# Minibinder mutations at the surface of a death-on-curing toxin

The target is a bacterial death-on-curing family toxin of a type II toxin-antitoxin system.

Target sequence: MTEQKEPAWIKKKLAVAIHHELLERHGGARGLRDEKLLESALARPQNLYAYAKPDLCDMAGAYAAGIIRNHPFADGNKRTGFVVAAVFLDSNGVELTATEEEVVAMTQAFAAGDVEESGYTQWLKDKTRPLAPADTPLPKPHQGSAKKKASPRPRRKR

Starting binder sequence: MLEFVKAYSKFRKAARKRGYEPDSSDSVLSKEDVEELKKILKEEFGAFLTEKEKNGKAFIIAFKKR

All structures and binding outcomes here are computational predictions, not assay measurements.

## The binder's first helix and the target surface from K13 to R25

Design 1 applies Y8L/K54W/A62E to the starting binder. Binder Y8 rests against target L14 and V87, binder A62 meets target K13 and L14, and binder K54 has no consistent partner. Computed binding goes down. The variant cannot be placed reliably on the target, so contacts do not explain the result.

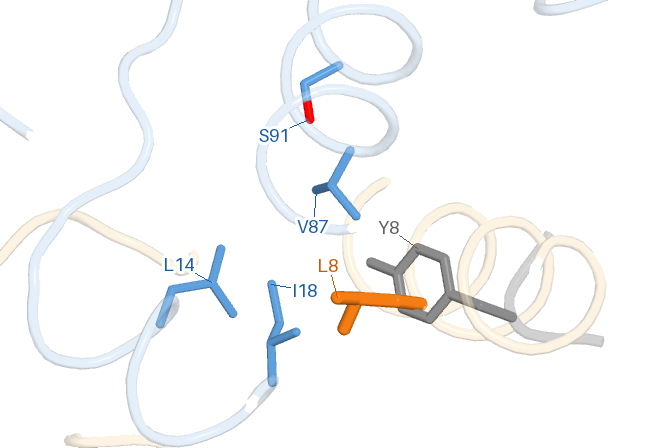
Y8L near target L14, I18, V87 and S91, with the old side chain in gray, the new one in orange and target residues in blue. Each close-up shows one of several predicted models, with close polar atoms joined by dashes; some don't hold up in repeat predictions, and the text doesn't count them.

Design 2 carries D26E/T50R/F59R. Binder D26 forms a salt bridge with target K13, binder T50 touches target E24, and binder F59 covers target L14, A17, I18 and E21. The design is expected to be a weaker binder than the start. Its pose is uncertain, although a charged arginine may be a poor substitute for a ring on a largely nonpolar patch.

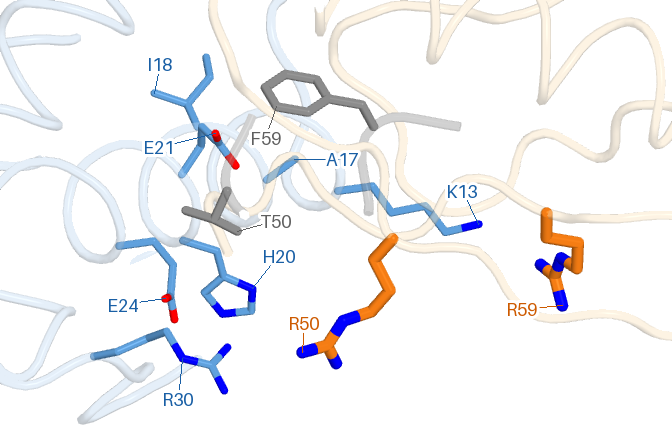
F59R and T50R, laid onto the earlier design's pose, with target A17, I18, E21 and E24.

Design 3 introduces S9A/R12K/F48D. Binder S9 and R12 both hydrogen-bond to target D90, with R12 also making a salt bridge to it and touching target S91. Binder F48 lies against target R25. The combination is predicted to be damaging. No dependable complex emerges, and the loss cannot be assigned to one mutation.

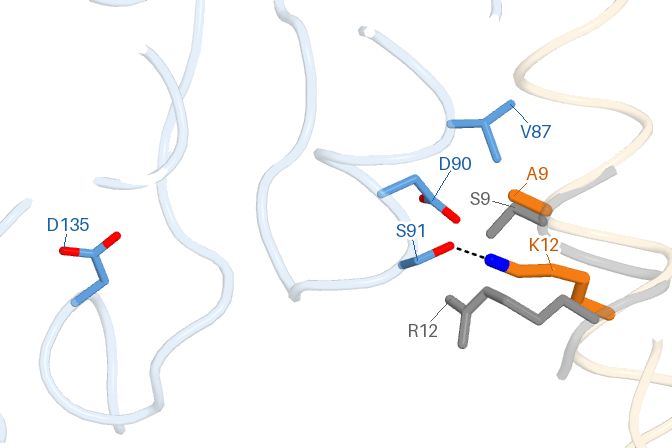
R12K and S9A with target V87, D90, S91 and D135.

Design 4 combines Y8F/R12K/A58G, altering binder Y8 at target L14 and V87, binder R12 at target D90 and S91, and binder A58 at target A17. Computed binding falls, and the starting binder stays in place. The new contacts are unresolved. Lysine may not reproduce arginine's hydrogen-bond geometry, and glycine could loosen the binder's third helix.

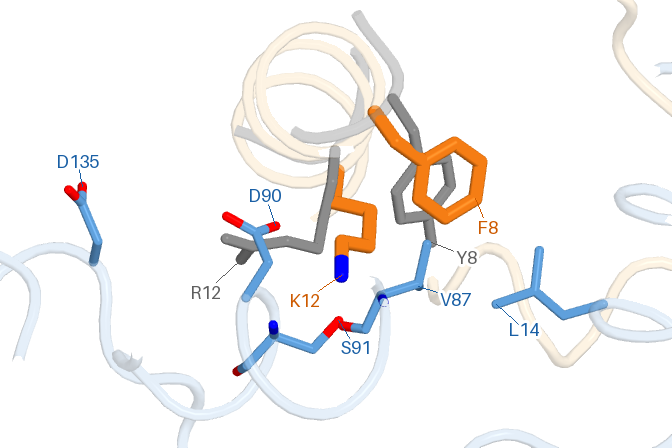
R12K and Y8F, laid onto the earlier design's pose, with target L14, V87, D90 and S91.

Design 5 changes loop residues through S24Q/K54Y. Binder S24 sits against target K11, while binder K54 makes no lasting contact. The pair is predicted to be tolerated, with no clear gain, and is not carried forward. Binder Q24 hydrogen-bonds to the backbone of target W9 and K11 and touches target I10, K11 and L14, while binder Y54 grazes target E21. Losses elsewhere, including the salt bridge from binder K52 to target E24, may offset these additions.

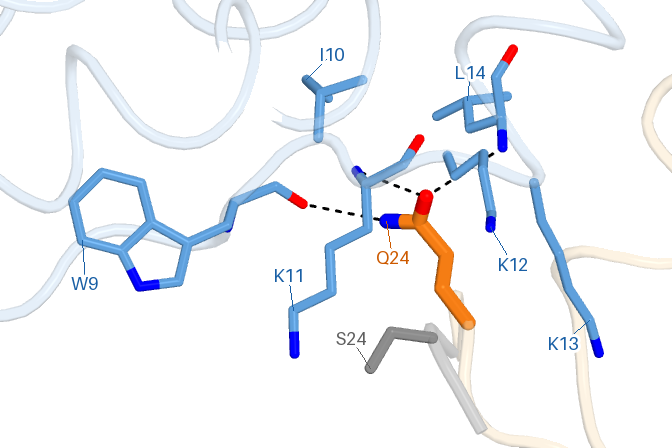
S24Q beside the target segment from W9 to L14.

## The binder's N terminus and aromatic contacts

Design 6 makes L2W/D26E. Binder L2 nestles among target F82, T99, E100 and V103, with its backbone hydrogen-bonded to E100, and binder D26 pairs with target K13. A weaker binder is expected. No pose is well defined, so crowding by the bulky tryptophan is only one possibility, and the longer acidic side chain could also contribute.

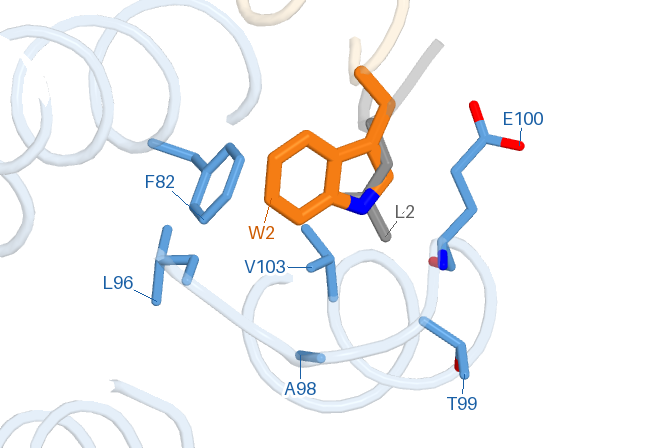
L2W with target F82, L96, T99, E100 and V103.

Design 7 carries L2Q/E3K, replacing the same leucine and binder E3, which only brushes target E100. Computed binding is essentially unchanged, and the start remains the best design so far. Binder Q2 keeps the backbone bond to target E100, touches target V103 and adds a hydrogen bond to the backbone of target A98. Binder K3 finds no regular partner. The new polar bond may compensate for reduced nonpolar contact.

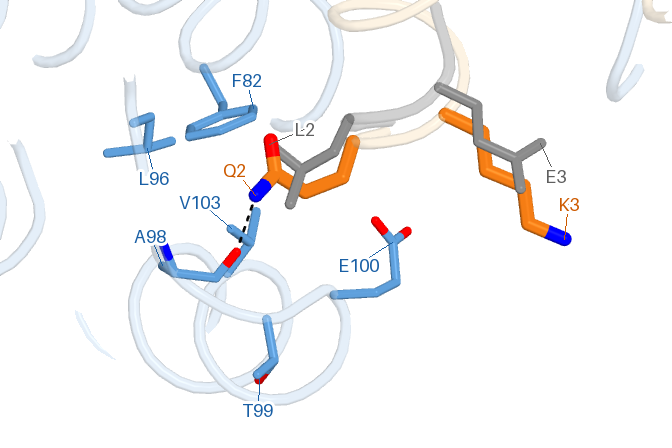
L2Q and E3K with target F82, A98, E100 and V103.

Design 8 introduces S9N/A58V/F59M. Binder S9 hydrogen-bonds to target D90, binder A58 touches target A17, and binder F59 spans target L14, A17, I18 and E21. These mutations are predicted to be damaging. Without a trustworthy pose the cause is open, though branched valine and flexible methionine may fit less well than alanine and a flat ring.

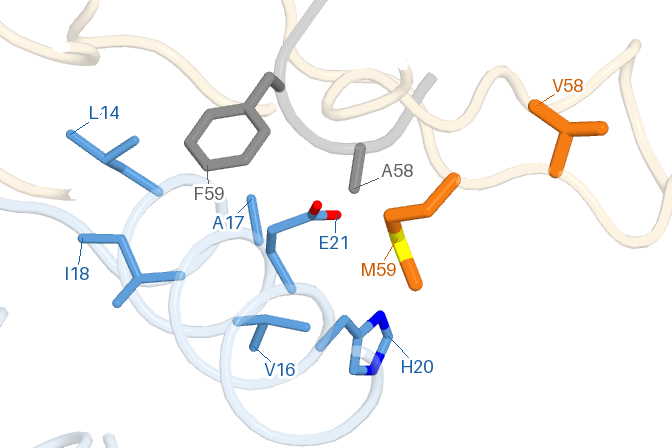
F59M and A58V, laid onto the earlier design's pose, with target L14, A17, I18 and E21.

Design 9 makes M1W/F4K. Binder M1 lies among target R79, F82, V83, V103 and V104, and binder F4 among target I18, E21, L22 and V83. Computed binding goes down. Binder W1 keeps most of methionine's neighbors and adds target K78 and T107. Binder K4 retains only target L22 and brings its positive charge near target R25. Repulsion and lost nonpolar packing at position 4 are plausible causes, although the tryptophan's effect is not isolated.

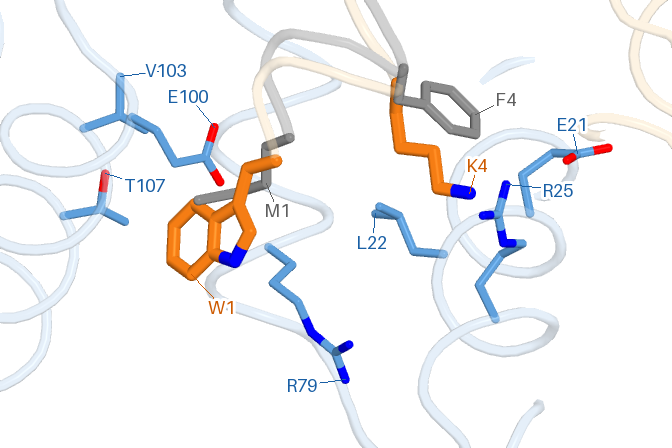
M1W and F4K with target L22, R25, R79, V103 and T107.

## The target surface around D90 and the binder's loops

Design 10 combines Y8R/F48Y/K54W. Binder Y8 contacts target L14 and V87, binder F48 contacts target R25, and binder K54 has no stable contact. The design is expected to be a weaker binder. In a shifted pose, binder R8 gains a salt bridge to target D90 and a hydrogen bond to target S91, and binder W54 reaches target V16. However, binder Y48 disengages, binder A58 leaves target A17, and binder F59 leaves target L14. The new polar bonds apparently do not repay the lost packing.

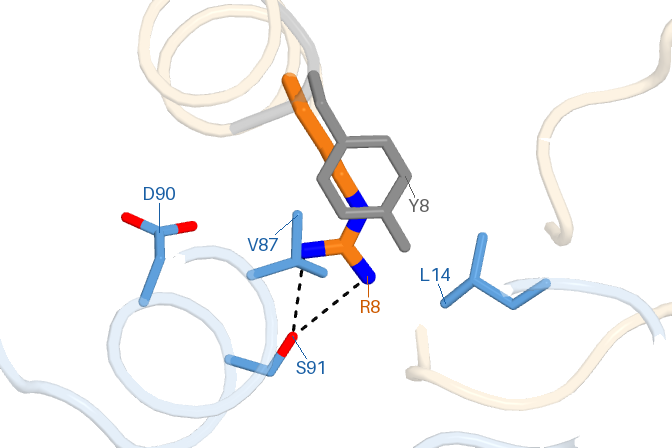
Y8R with target L14, V87, D90 and S91.

Design 11 carries S9A/E53T. Binder S9, in the first helix, hydrogen-bonds to target D90, whereas binder E53, in a loop, has no consistent partner. Computed binding goes up sharply, and this becomes the best design so far. Binder A9 only grazes target D90, and binder T53 makes no lasting contact here. The pose shifts, bringing binder V5 against target V83 and binder R12 against target D90, while binder Y8 trades target L14 for a hydrogen bond to target S91. Alanine may let the helix settle differently, or removing a negative charge may help near the acidic target residues E21 and E24. Neither mutation can be credited alone.

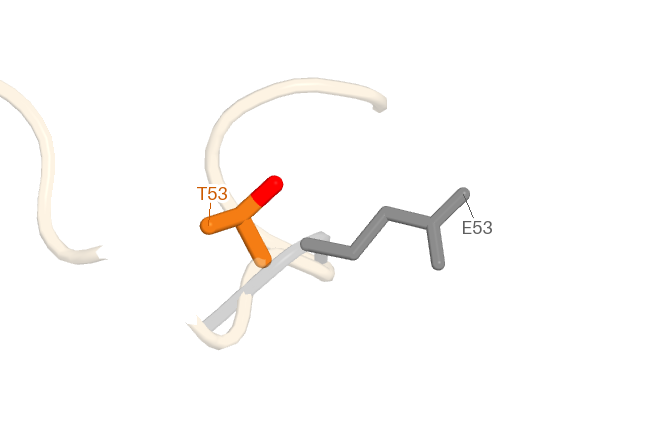
E53T, with the old binder laid onto the new pose and no target residue close enough to be drawn.

Design 12 adds D26E/K57I to design 11. In that pose binder D26 forms a salt bridge with target K11, and binder K57 has no regular target contact. The pair is predicted to be severely damaging. Neither new residue engages the target, and the binder shifts, parting its F4 from target L22 and its V5 from target V83. Every design containing D26E fares worse, which suggests that side-chain length matters here, but that mutation never appears alone.

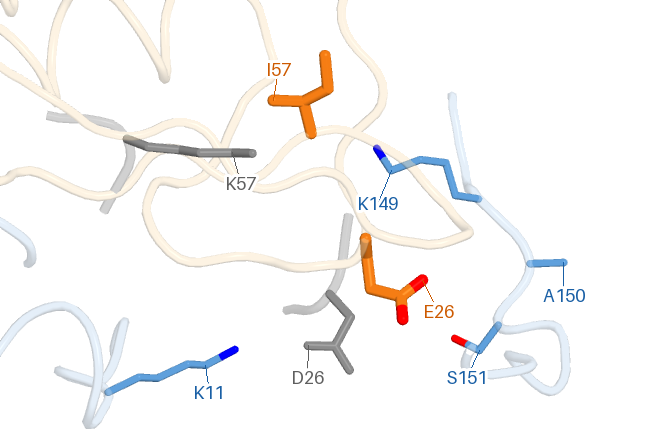
D26E and K57I with target K11, K149, A150 and S151.

Design 13 adds Y8F/F45V/A47P to design 11. Binder Y8 touches target V87 and hydrogen-bonds to target S91. In the binder's second helix, F45 has no stable partner and the backbone of A47 bonds to target R25. The set is predicted to be advantageous and is carried forward. Binder F8 stays on target V87, while binder V45 and P47 make no persistent contact. Elsewhere, binder M1 gains target T107, binder F4 gains target V87, and binder S24 bonds to the backbone of target K11. The benefit may therefore be indirect, and Y8F, also present in design 4, does not guarantee it.

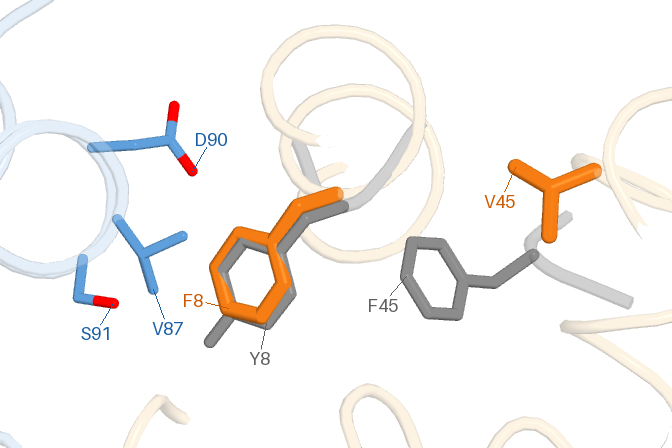
Y8F and F45V with target V87, D90 and S91.

## The binder's S24 loop and first helix

Design 14 applies V5I/S24F/I61V to design 13. Binder V5 meets target V83 and A86, and binder I61 meets target K13 and L14. Binder S24 hydrogen-bonds to the backbone of target W9 and K11. A much weaker binder is expected. Binder I5 and V61 keep those neighbors, with I5 adding target F82, but binder F24 lies against target P7 and A8 without the hydrogen bonds. Their loss is a likely contributor, since a phenyl ring cannot replace serine's hydroxyl.

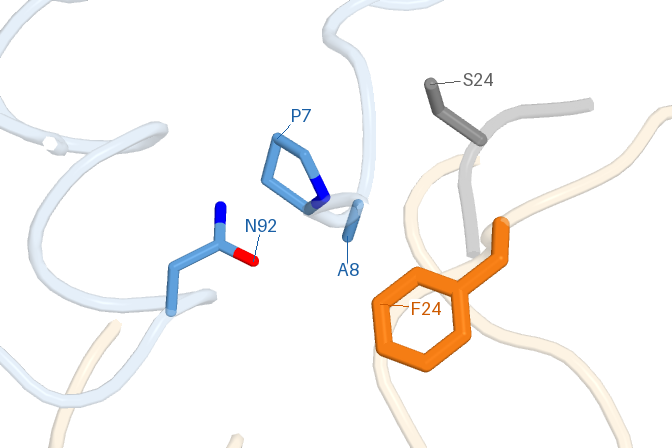
S24F, with the old binder laid onto the new pose, near target P7, A8 and N92.

Design 15 makes R12V/S24T/K52A. Binder R12 holds target D90 through a salt bridge and a bond to its backbone, binder S24 bonds to target W9 and K11, and binder K52 touches target E24. Computed binding drops steeply relative to design 13. The pose shifts, and binder V12 merely skims target L14 and S91. Binder T24 touches target K11 without the hydrogen bonds, while binder A52 still meets target E24. Losing polar anchors at both positions 12 and 24 probably underlies the decline.

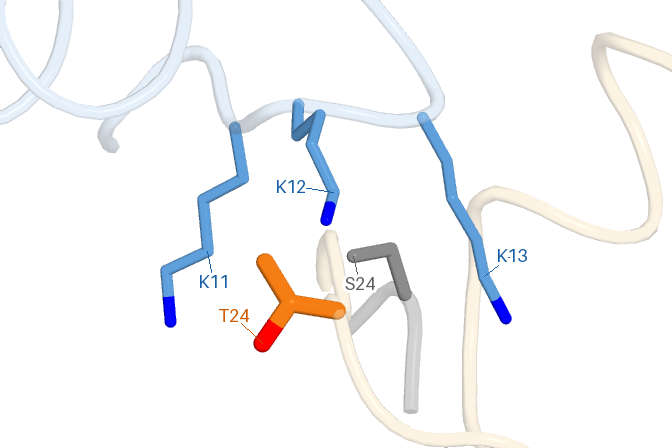
S24T, with the old binder laid onto the new pose, near target K11, K12 and K13.

Design 16 introduces A9Y/R16S/S24Q. Binder A9 lightly contacts target D90, binder R16 brushes target P133, A134 and T136, and binder S24 bonds to target W9 and K11. The combination is predicted to be highly damaging. Binder Y9 rests on target D90 and L131, binder S16 grazes target D135, and binder Q24 touches only target W9. Glutamine makes the backbone bonds in design 5 but not here, so its fit seems to depend on the surrounding sequence and pose.

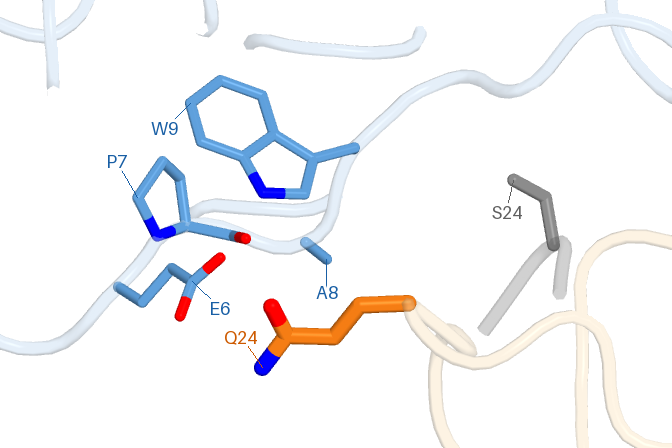
S24Q, with the old binder laid onto the new pose, beside target E6, P7, A8 and W9.

Design 17 carries E3L/F4L/F8Y. Binder E3 is at the edge of target E100, binder F4 fits among target I18, E21, L22, V83 and V87, and binder F8 touches target V87. It is expected to be a far weaker binder than design 13. In a shifted pose, binder L4 reaches only target E21 and L22, binder Y8 meets target L14 and V87, and binder L3 skims target R25. Leucine may be too small to span the site that phenylalanine fills, though the other mutations could share responsibility.

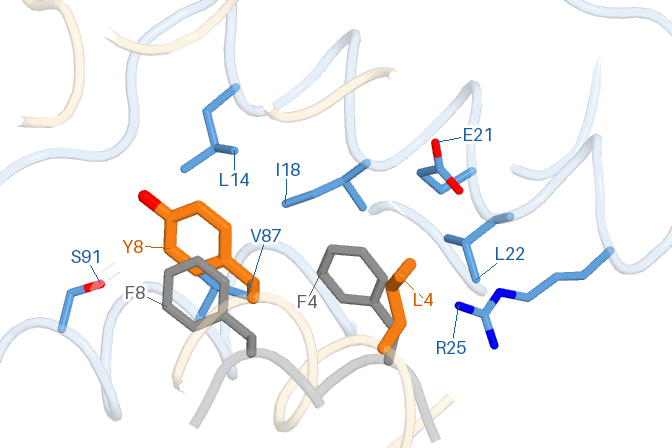
F4L and F8Y with target L14, I18, E21, L22 and V87.

## The interface as a whole

The best design overall is design 13, which carries Y8F/S9A/F45V/A47P/E53T. It is expected to be a much stronger binder than the start, and its interface is modelled with confidence.

Final binder sequence: MLEFVKAFAKFRKAARKRGYEPDSSDSVLSKEDVEELKKILKEEVGPFLTEKTKNGKAFIIAFKKR

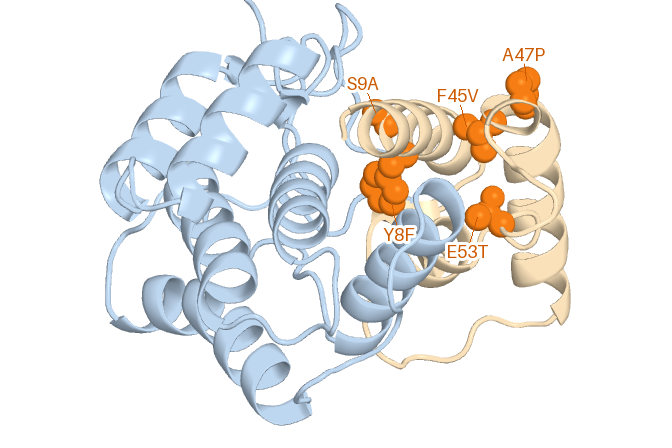
The final complex, with the target in pale blue, the binder in pale orange and side chains that differ from the start as orange spheres.

The predictions favor a nonpolar face along the binder's N terminus and first helix. Binder M1 and L2 cover target F82 and V103 while their backbones bond to target E100, and glutamine is also tolerated at position 2. An aromatic binder F4 bridges target I18 and L22 to target V83 and V87, with binder V5 and F8 extending that surface. Binder A58, I61 and A62 supply aliphatic contacts along target K13 to I18. In the final model, binder F48 meets target R25, and binder K52 and T53 lie against target E24.

The favored polar anchors are arginine at binder position 12, paired with target D90, and serine at position 24, bonded to the backbone of target W9 and K11. Alanine at binder position 9 is favored together with threonine at 53.

Because mutations always come in groups, what to avoid is inferred. The predictions disfavor designs that put a charged or smaller residue at binder position 4, replace binder R12 or F59, lengthen binder D26, or give up the backbone bonds made by binder S24. They favor keeping the nonpolar face and its polar anchors together over adding contacts at their expense.